Designing a minibinder against a YcgL domain protein

The target was the YcgL domain-containing protein KDI09_10970 from Halieaceae.

Target sequence: MMSVICQVYKSPRRAETYLYVEHQRGVADVPEALLASFGEPQAVMLLHLTPERRLARAKAIDILNSIETQGYYLQVPPSPTYAADAGAGNAREAGTLE

Starting binder sequence: SKKKEEKIYEKELPKIIKKLAKKLGINISEKRIKKMAKKIMKFLKKYGISPKEYVKQSKNVVENDDKDLYEQMFESFISIAQ

In silico complex, binder last:
């Protein structure tokens, strides 16, 4: 069975940025540079992920594969261009940090 | 006490599920919510997940304004309670 109990962390420094890890391993395999830019991980929820589950911004299978291969999955906010906010311009997208 | 702590979280979980369903506009009966909560508690025990930590995190999600987390958590409740 390919389901995982995931701990989801929220970044205090990067808007709409989440880090998914296997619950028992935690951030053990997350590169230190990534954690430095992510900030102090804020535990926000525990998820049961199965391969068939659909998520708003990712397929569960992609998250599960990333956790299996590298030990984490970093979810960043979508590009504002794909969010289709024609009035604001692209500079407001959270994925473009200045 | 041995089972009192689990009973507390078993009562808290329906409140969280109900509030989350309301935020998502999902109509779900009290009977089904209670059934889901019992299955979730059984799942937590099976996988050694602290009910205290699970309920604390779930409660905090409901109190935050991130709609994407609402949907993910509710889908997780459904997945566990199947």
């Amino acid at each position: 069975m390919m389901s995982v109990i995931c701990q989801v962390y929220k970044s205090p420094r990067r808007a709409e940025t989440y880090l998914y890890v296997e619950h028992q391993r935690g951030v053990a395999d997350v590169p230190e540079a990534l954690l430095a830019s992510f900030g102090e991980p804020q535990a926000v929820m525990l998820l049961h992920l199965t391969p068939e589950r659909r998520l708003a911004r990712a397929k569960a299978i992609d998250i599960l594969n990333s956790i299996e291969t590298q030990g984490y999955y970093l979810q960043v906010p979508p590009s504002p261009t794909y969010a289709a906010d024609a009035g604001a311009g692209n500079a407001r997208e959270a994925g473009t940090l200045e | 006490s041995k089972k009192k702590e689990e009973k507390i979280y078993e009562k808290e979980l329906p409140k969280i599920i109900k509030k989350l369903a309301k935020k998502l506009g999902i109509n779900i009966s009290e009977k089904r919510i209670k059934k889901m909560a019992k299955k979730i508690m059984k799942f937590l025990k099976k996988y050694g997940i602290s009910p205290k930590e699970y309920v604390k995190q779930s409660k905090n999600v409901v109190e935050n304004d991130d709609k994407d987390l609402y949907e993910q958590m509710f889908e997780s409740f459904i997945s566990i309670a199947q």

All structures and effects on binding described here were computational predictions, not measurements.

1. The binder substitutions Y54G and E75R made the modelled interaction much weaker, and the starting design remained the running best. Y54, in helix 3, had rested against target L46, while E75, in helix 4, had only grazed target R53. The variant could not be placed reliably, but glycine probably cost both packing and helix stability.

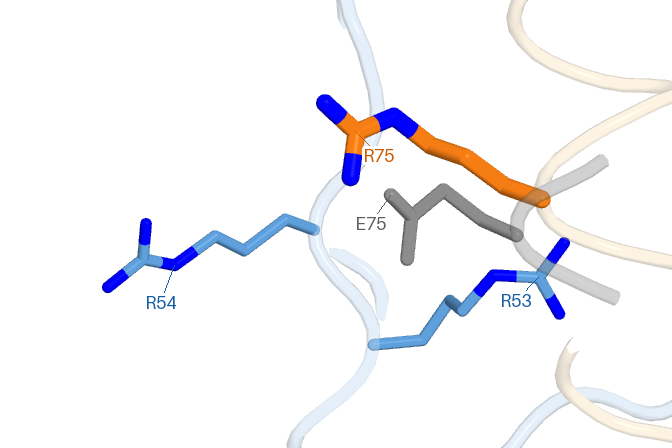
E75R beside target R53 and R54, with the old side chain gray, the new one orange and target residues blue. Each close-up shows one of several predicted models, with close polar atoms joined by dashes; the text goes by what most predictions agree on, which may be fewer bonds.

2. Q72F and S76D, both in helix 4, left predicted affinity about the same and were not kept. F72 traded a hydrogen bond to target Y20 for packing against Y20 and L55. D76 traded a bond to the target H48 backbone for a salt bridge with target R53. The binder shifted, and gains and losses may have cancelled.

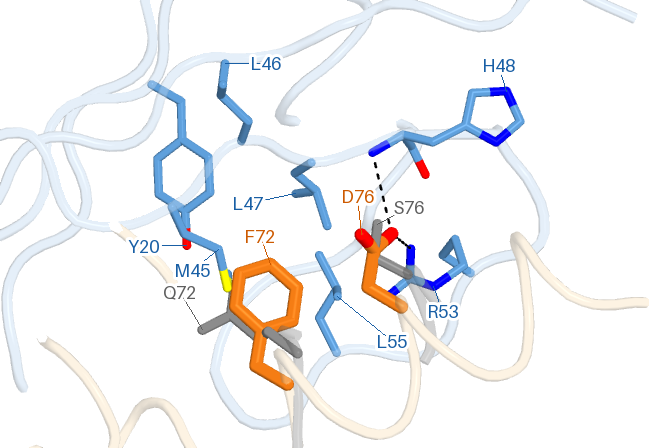
Q72F and S76D among target Y20, M45, L47, H48, R53 and L55.

3. With F43W and E75G, predicted affinity increased greatly, giving a new running best. In helix 2, W43 covered target I5 and H48 as phenylalanine had, and position 75 still barely reached target R53. Binder Y47 and V61 gained packing against target I5 and V44, respectively. The larger ring may have filled the surface better, though neither substitution was tested alone.

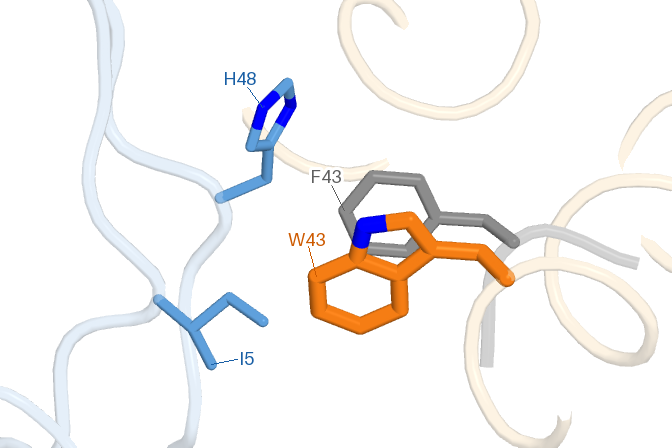
F43W with target I5 and H48.

4. Y47H and D65N improved the modelled interface, and both were carried forward. H47, in helix 2, kept tyrosine's contact with target I5, while loop position 65 had no steady target contact before or after. Binder S79 gained a hydrogen bond to target R53, but the substituted residues' own contacts did not explain the gain.

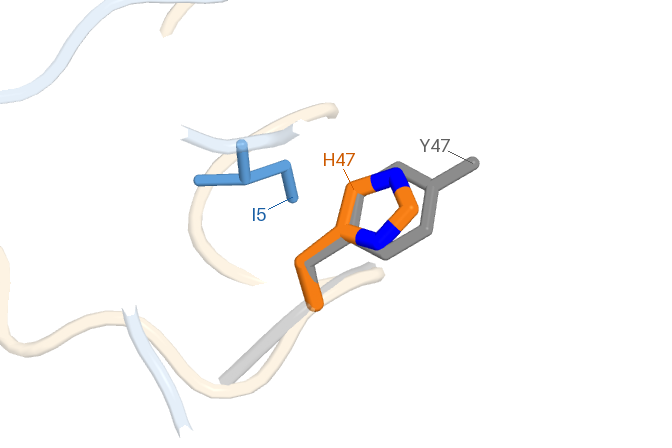
Y47H beside target I5.

5. Y54F and I80N were predicted to impair binding severely. F54 still lay against target L46, whereas N80, in helix 4, replaced packing on target H48 with a hydrogen bond. Binder S79 lost both its bonds to that histidine, suggesting that the new polar contact was a poor exchange.

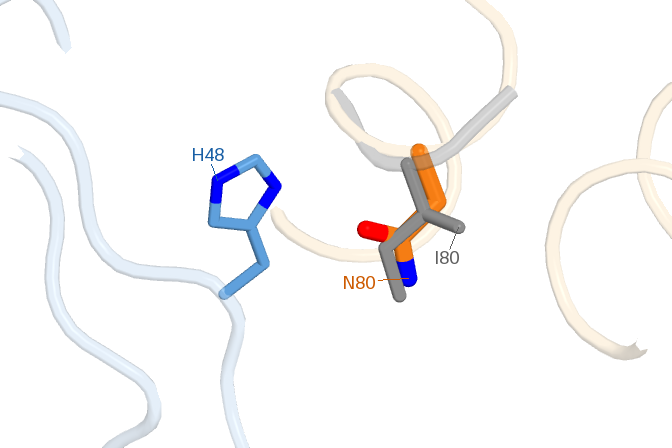
I80N beside target H48.

6. After D68L and G75E, the modelled interface deteriorated sharply. Both helix 4 positions had scarcely touched the target; now L68 packed against target Y18 and R57, and E75 formed a salt bridge with target R53. Binder S79 lost its bonds to target R53 and the H48 backbone, perhaps because glutamate competed for the arginine.

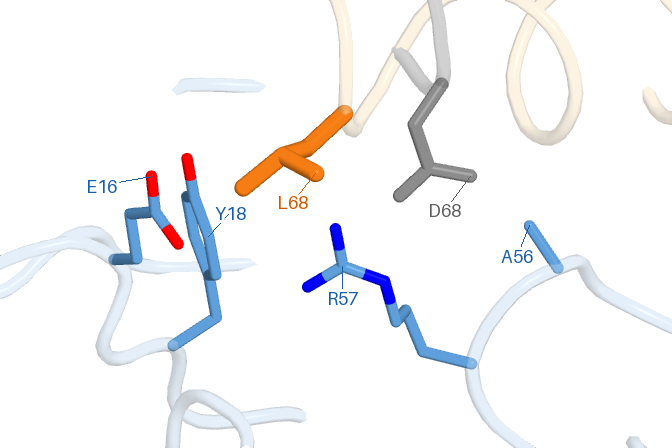
D68L among target E16, Y18, A56 and R57.

7. D68P and Q72E greatly decreased predicted affinity. Proline made a new contact with target E16. E72 kept the bond to target Y20 and added one through its own backbone to target R53, but left target M45 and L47. A charge may have been unwelcome on that hydrophobic patch, and proline may have disturbed the helix.

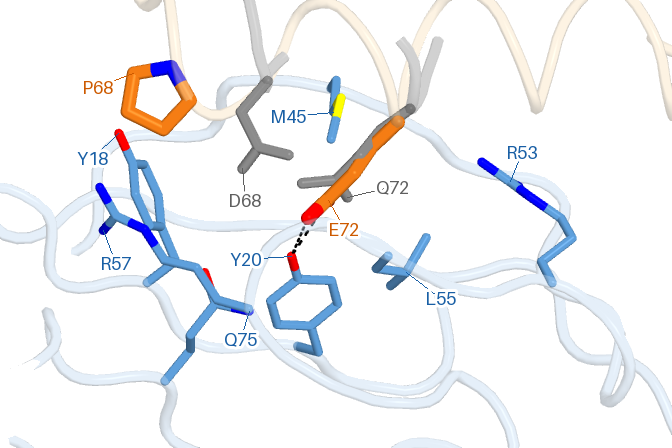
Q72E and D68P with target Y18, Y20, M45, R53, L55 and R57.

8. E53S and Y54N, in helix 3, weakened the modelled interaction drastically, leaving no dependable binding position. E53 had made no steady target contact, so the likelier cause was replacing the ring against target L46 with a small polar amide.

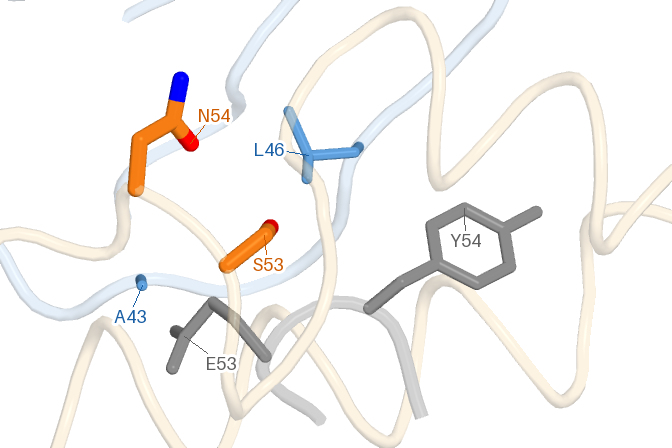
Y54N and E53S laid onto the earlier design's pose, near target A43 and L46.

9. For H47K and D66F, predicted affinity fell steeply. K47 still touched target I5, and loop residue 66 went from brushing target Y18 to packing against target K10 and V44. The bulky ring may have displaced better contacts: binder V61 came off target V44 and M45, and binder D68 sat near the like-charged target E16.

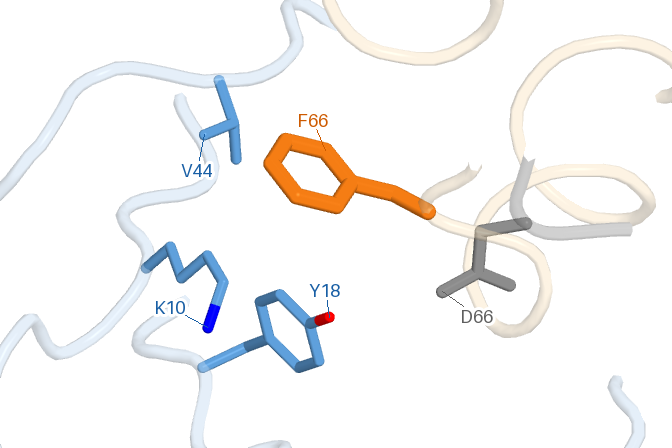
D66F with target K10, Y18 and V44.

10. S76V and I80V made the modelled interface much worse. V76 stayed against target L47 but lost the bond to the target H48 backbone, as might be expected without a hydroxyl. The shorter V80 hardly reached that histidine, so both substitutions plausibly loosened the same patch.

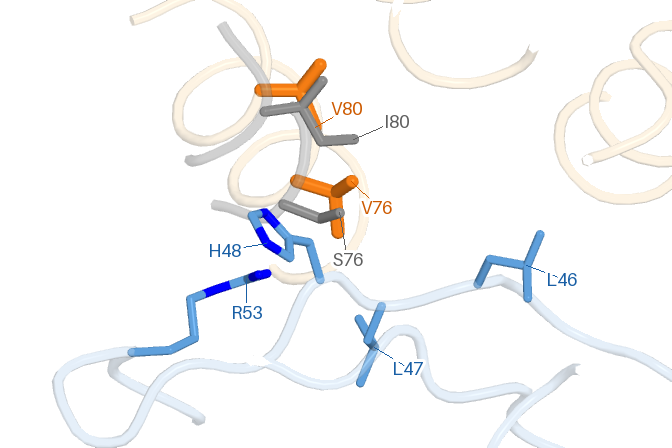
S76V and I80V with target L46, L47, H48 and R53.

11. With L69F and I80S in helix 4, the modelled interaction became far weaker. F69 added target Y18 to leucine's contacts with target V44 and M45, but S80 lost hold of target H48. The binder shifted and its S79 lost both bonds to that histidine, losses that apparently outweighed the extra packing.

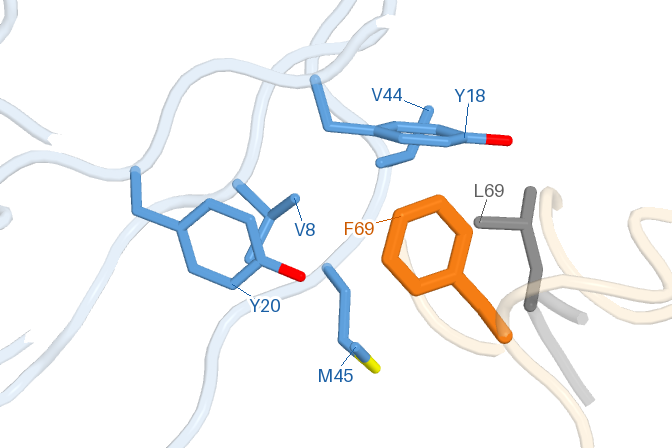
L69F among target Y18, Y20, V44 and M45, with the old binder laid onto the new pose.

12. Q72E and S76D were predicted to impair binding greatly. D76 added a salt bridge with target R53, while E72 abandoned target Y20, M45 and L47 and bonded to the target loop at R53, A56 and R57. S76D had been tolerated alongside phenylalanine, albeit in an earlier background, which cast suspicion on the glutamate.

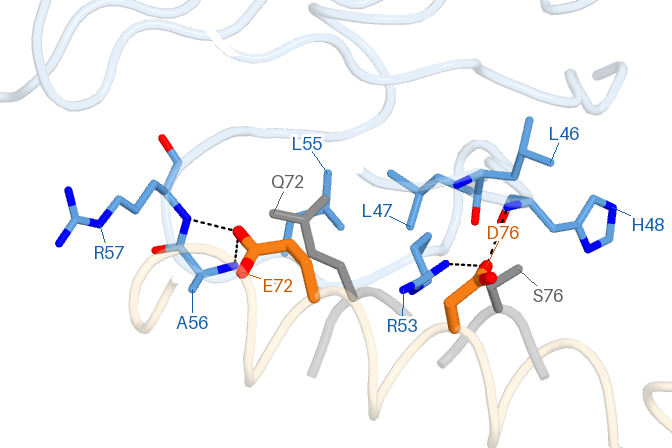
Q72E and S76D with target L47, H48, R53, L55, A56 and R57.

13. D66S and Q72V brought a large decrease in predicted affinity. S66 gave up only a marginal contact with target Y18. V72 retained target M45 and L47 but lost target Y20 and L55, probably because valine was too short; its branched side chain also tends to suit helices poorly.

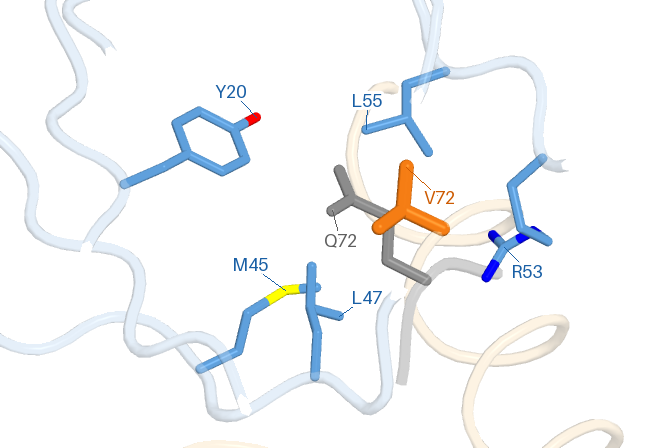
Q72V among target Y20, M45, L47, R53 and L55.

14. M73Y and I80Y, in helix 4, caused the modelled interface to deteriorate badly. The tyrosines kept their predecessors' partners, target M45 and H48 respectively, but binder Q72 lost its packing against target M45 and L47. The two large rings may have crowded this face of the helix.

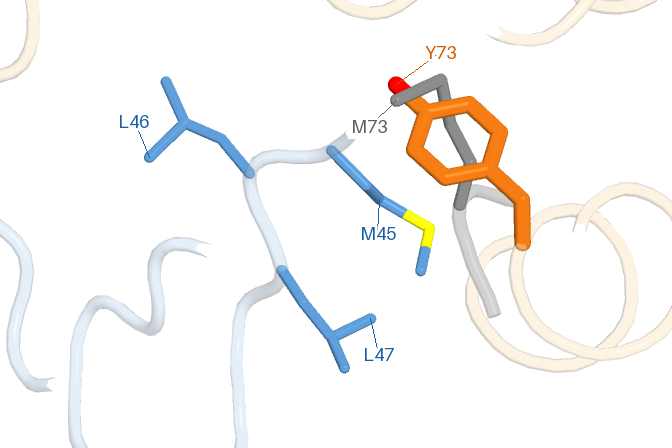
M73Y beside target M45, L46 and L47.

15. Q72Y and I80N left the modelled interaction much weaker. Y72 still bonded to target Y20 but lost target L47, and N80 swapped packing for bonds to the backbone of target L46 and H48. Binder Q57 and V61 also lost packing on target M45, so polar contacts seemed to come at the expense of hydrophobic fit.

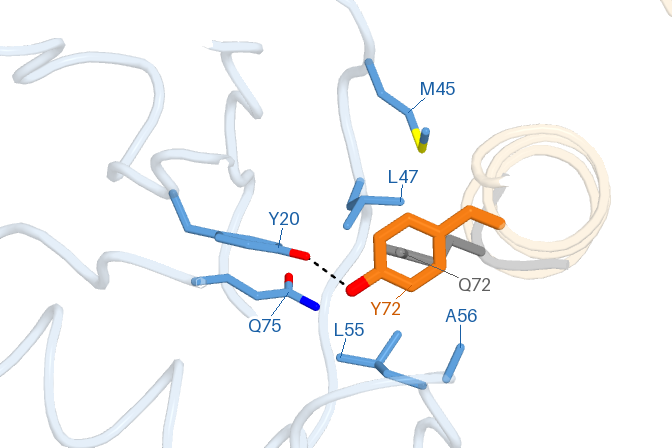
Q72Y among target Y20, M45, L47 and L55.

16. With I49F and Y54L, predicted affinity dropped sharply. Loop residue 49 extended its contacts from target I5 to H23 and L46, but L54 only skimmed that leucine. Binder Q57 lost its bond to target Q7. The added ring apparently could not stand in for the one removed.

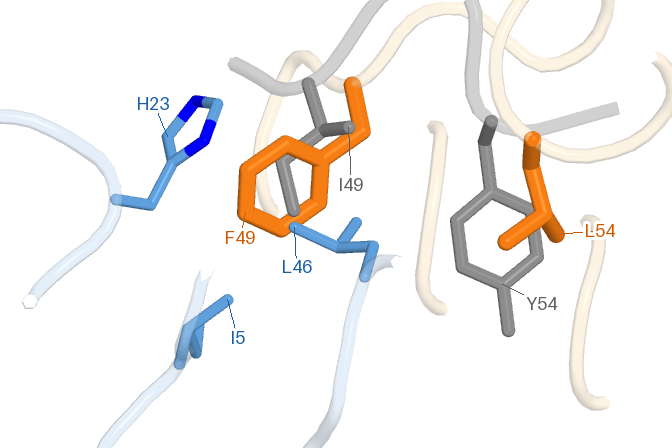
I49F and Y54L with target I5, H23 and L46.

17. L69H and M73L were predicted to improve binding, and this variant replaced variant 4 as the running best. H69 kept target M45 and exchanged target V44 for Y18, while L73 only brushed target M45, L46 and L47, where methionine had packed against M45. Histidine's polar ring may have suited the tyrosine, but the two contributions could not be separated.

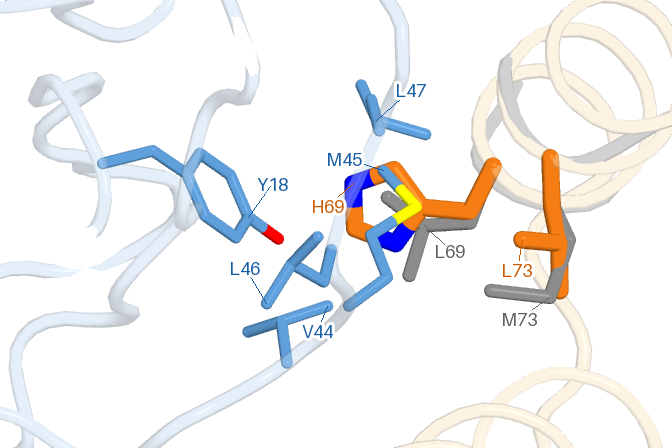
L69H and M73L with target Y18, V44, M45, L46 and L47.

The best design overall carried F43W, Y47H, D65N, L69H, M73L and E75G. Its interface was modelled with confidence, and its predicted binding was far stronger than at the start.

Final binder sequence: SKKKEEKIYEKELPKIIKKLAKKLGINISEKRIKKMAKKIMKWLKKHGISPKEYVKQSKNVVENNDKDHYEQLFGSFISIAQ

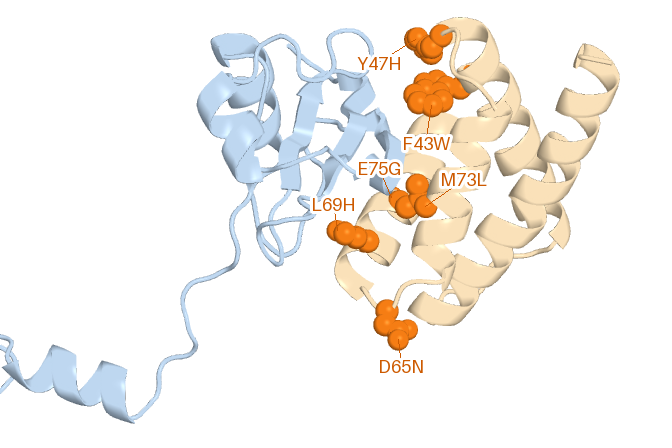
The final complex, with the target pale blue, the binder pale orange and side chains that differ from the start as orange spheres.

The predictions favored a binder that covered the target's hydrophobic strand residues, I5 and V44 through L47, with hydrogen bonds around them. On the binder, that meant large aromatics at 43 and 54, aliphatic side chains at 49, 61 and 80, and histidines at 47 and 69. Neutral polar residues supplied the bonds: binder Q57 to target Q7 and the M45 backbone, binder Q72 to target Y20, and binder S76 and S79 to target H48, with S79 also reaching target R53.

Because substitutions came in pairs, the cautions remain inferences. The predictions argued against replacing binder Y54 or I80, against a short or acidic side chain at 72, and against leucine or proline at 68. They generally favored preserving the packing on target V44 and M45 and the bonds around target H48 over adding salt bridges or bulk at the edges.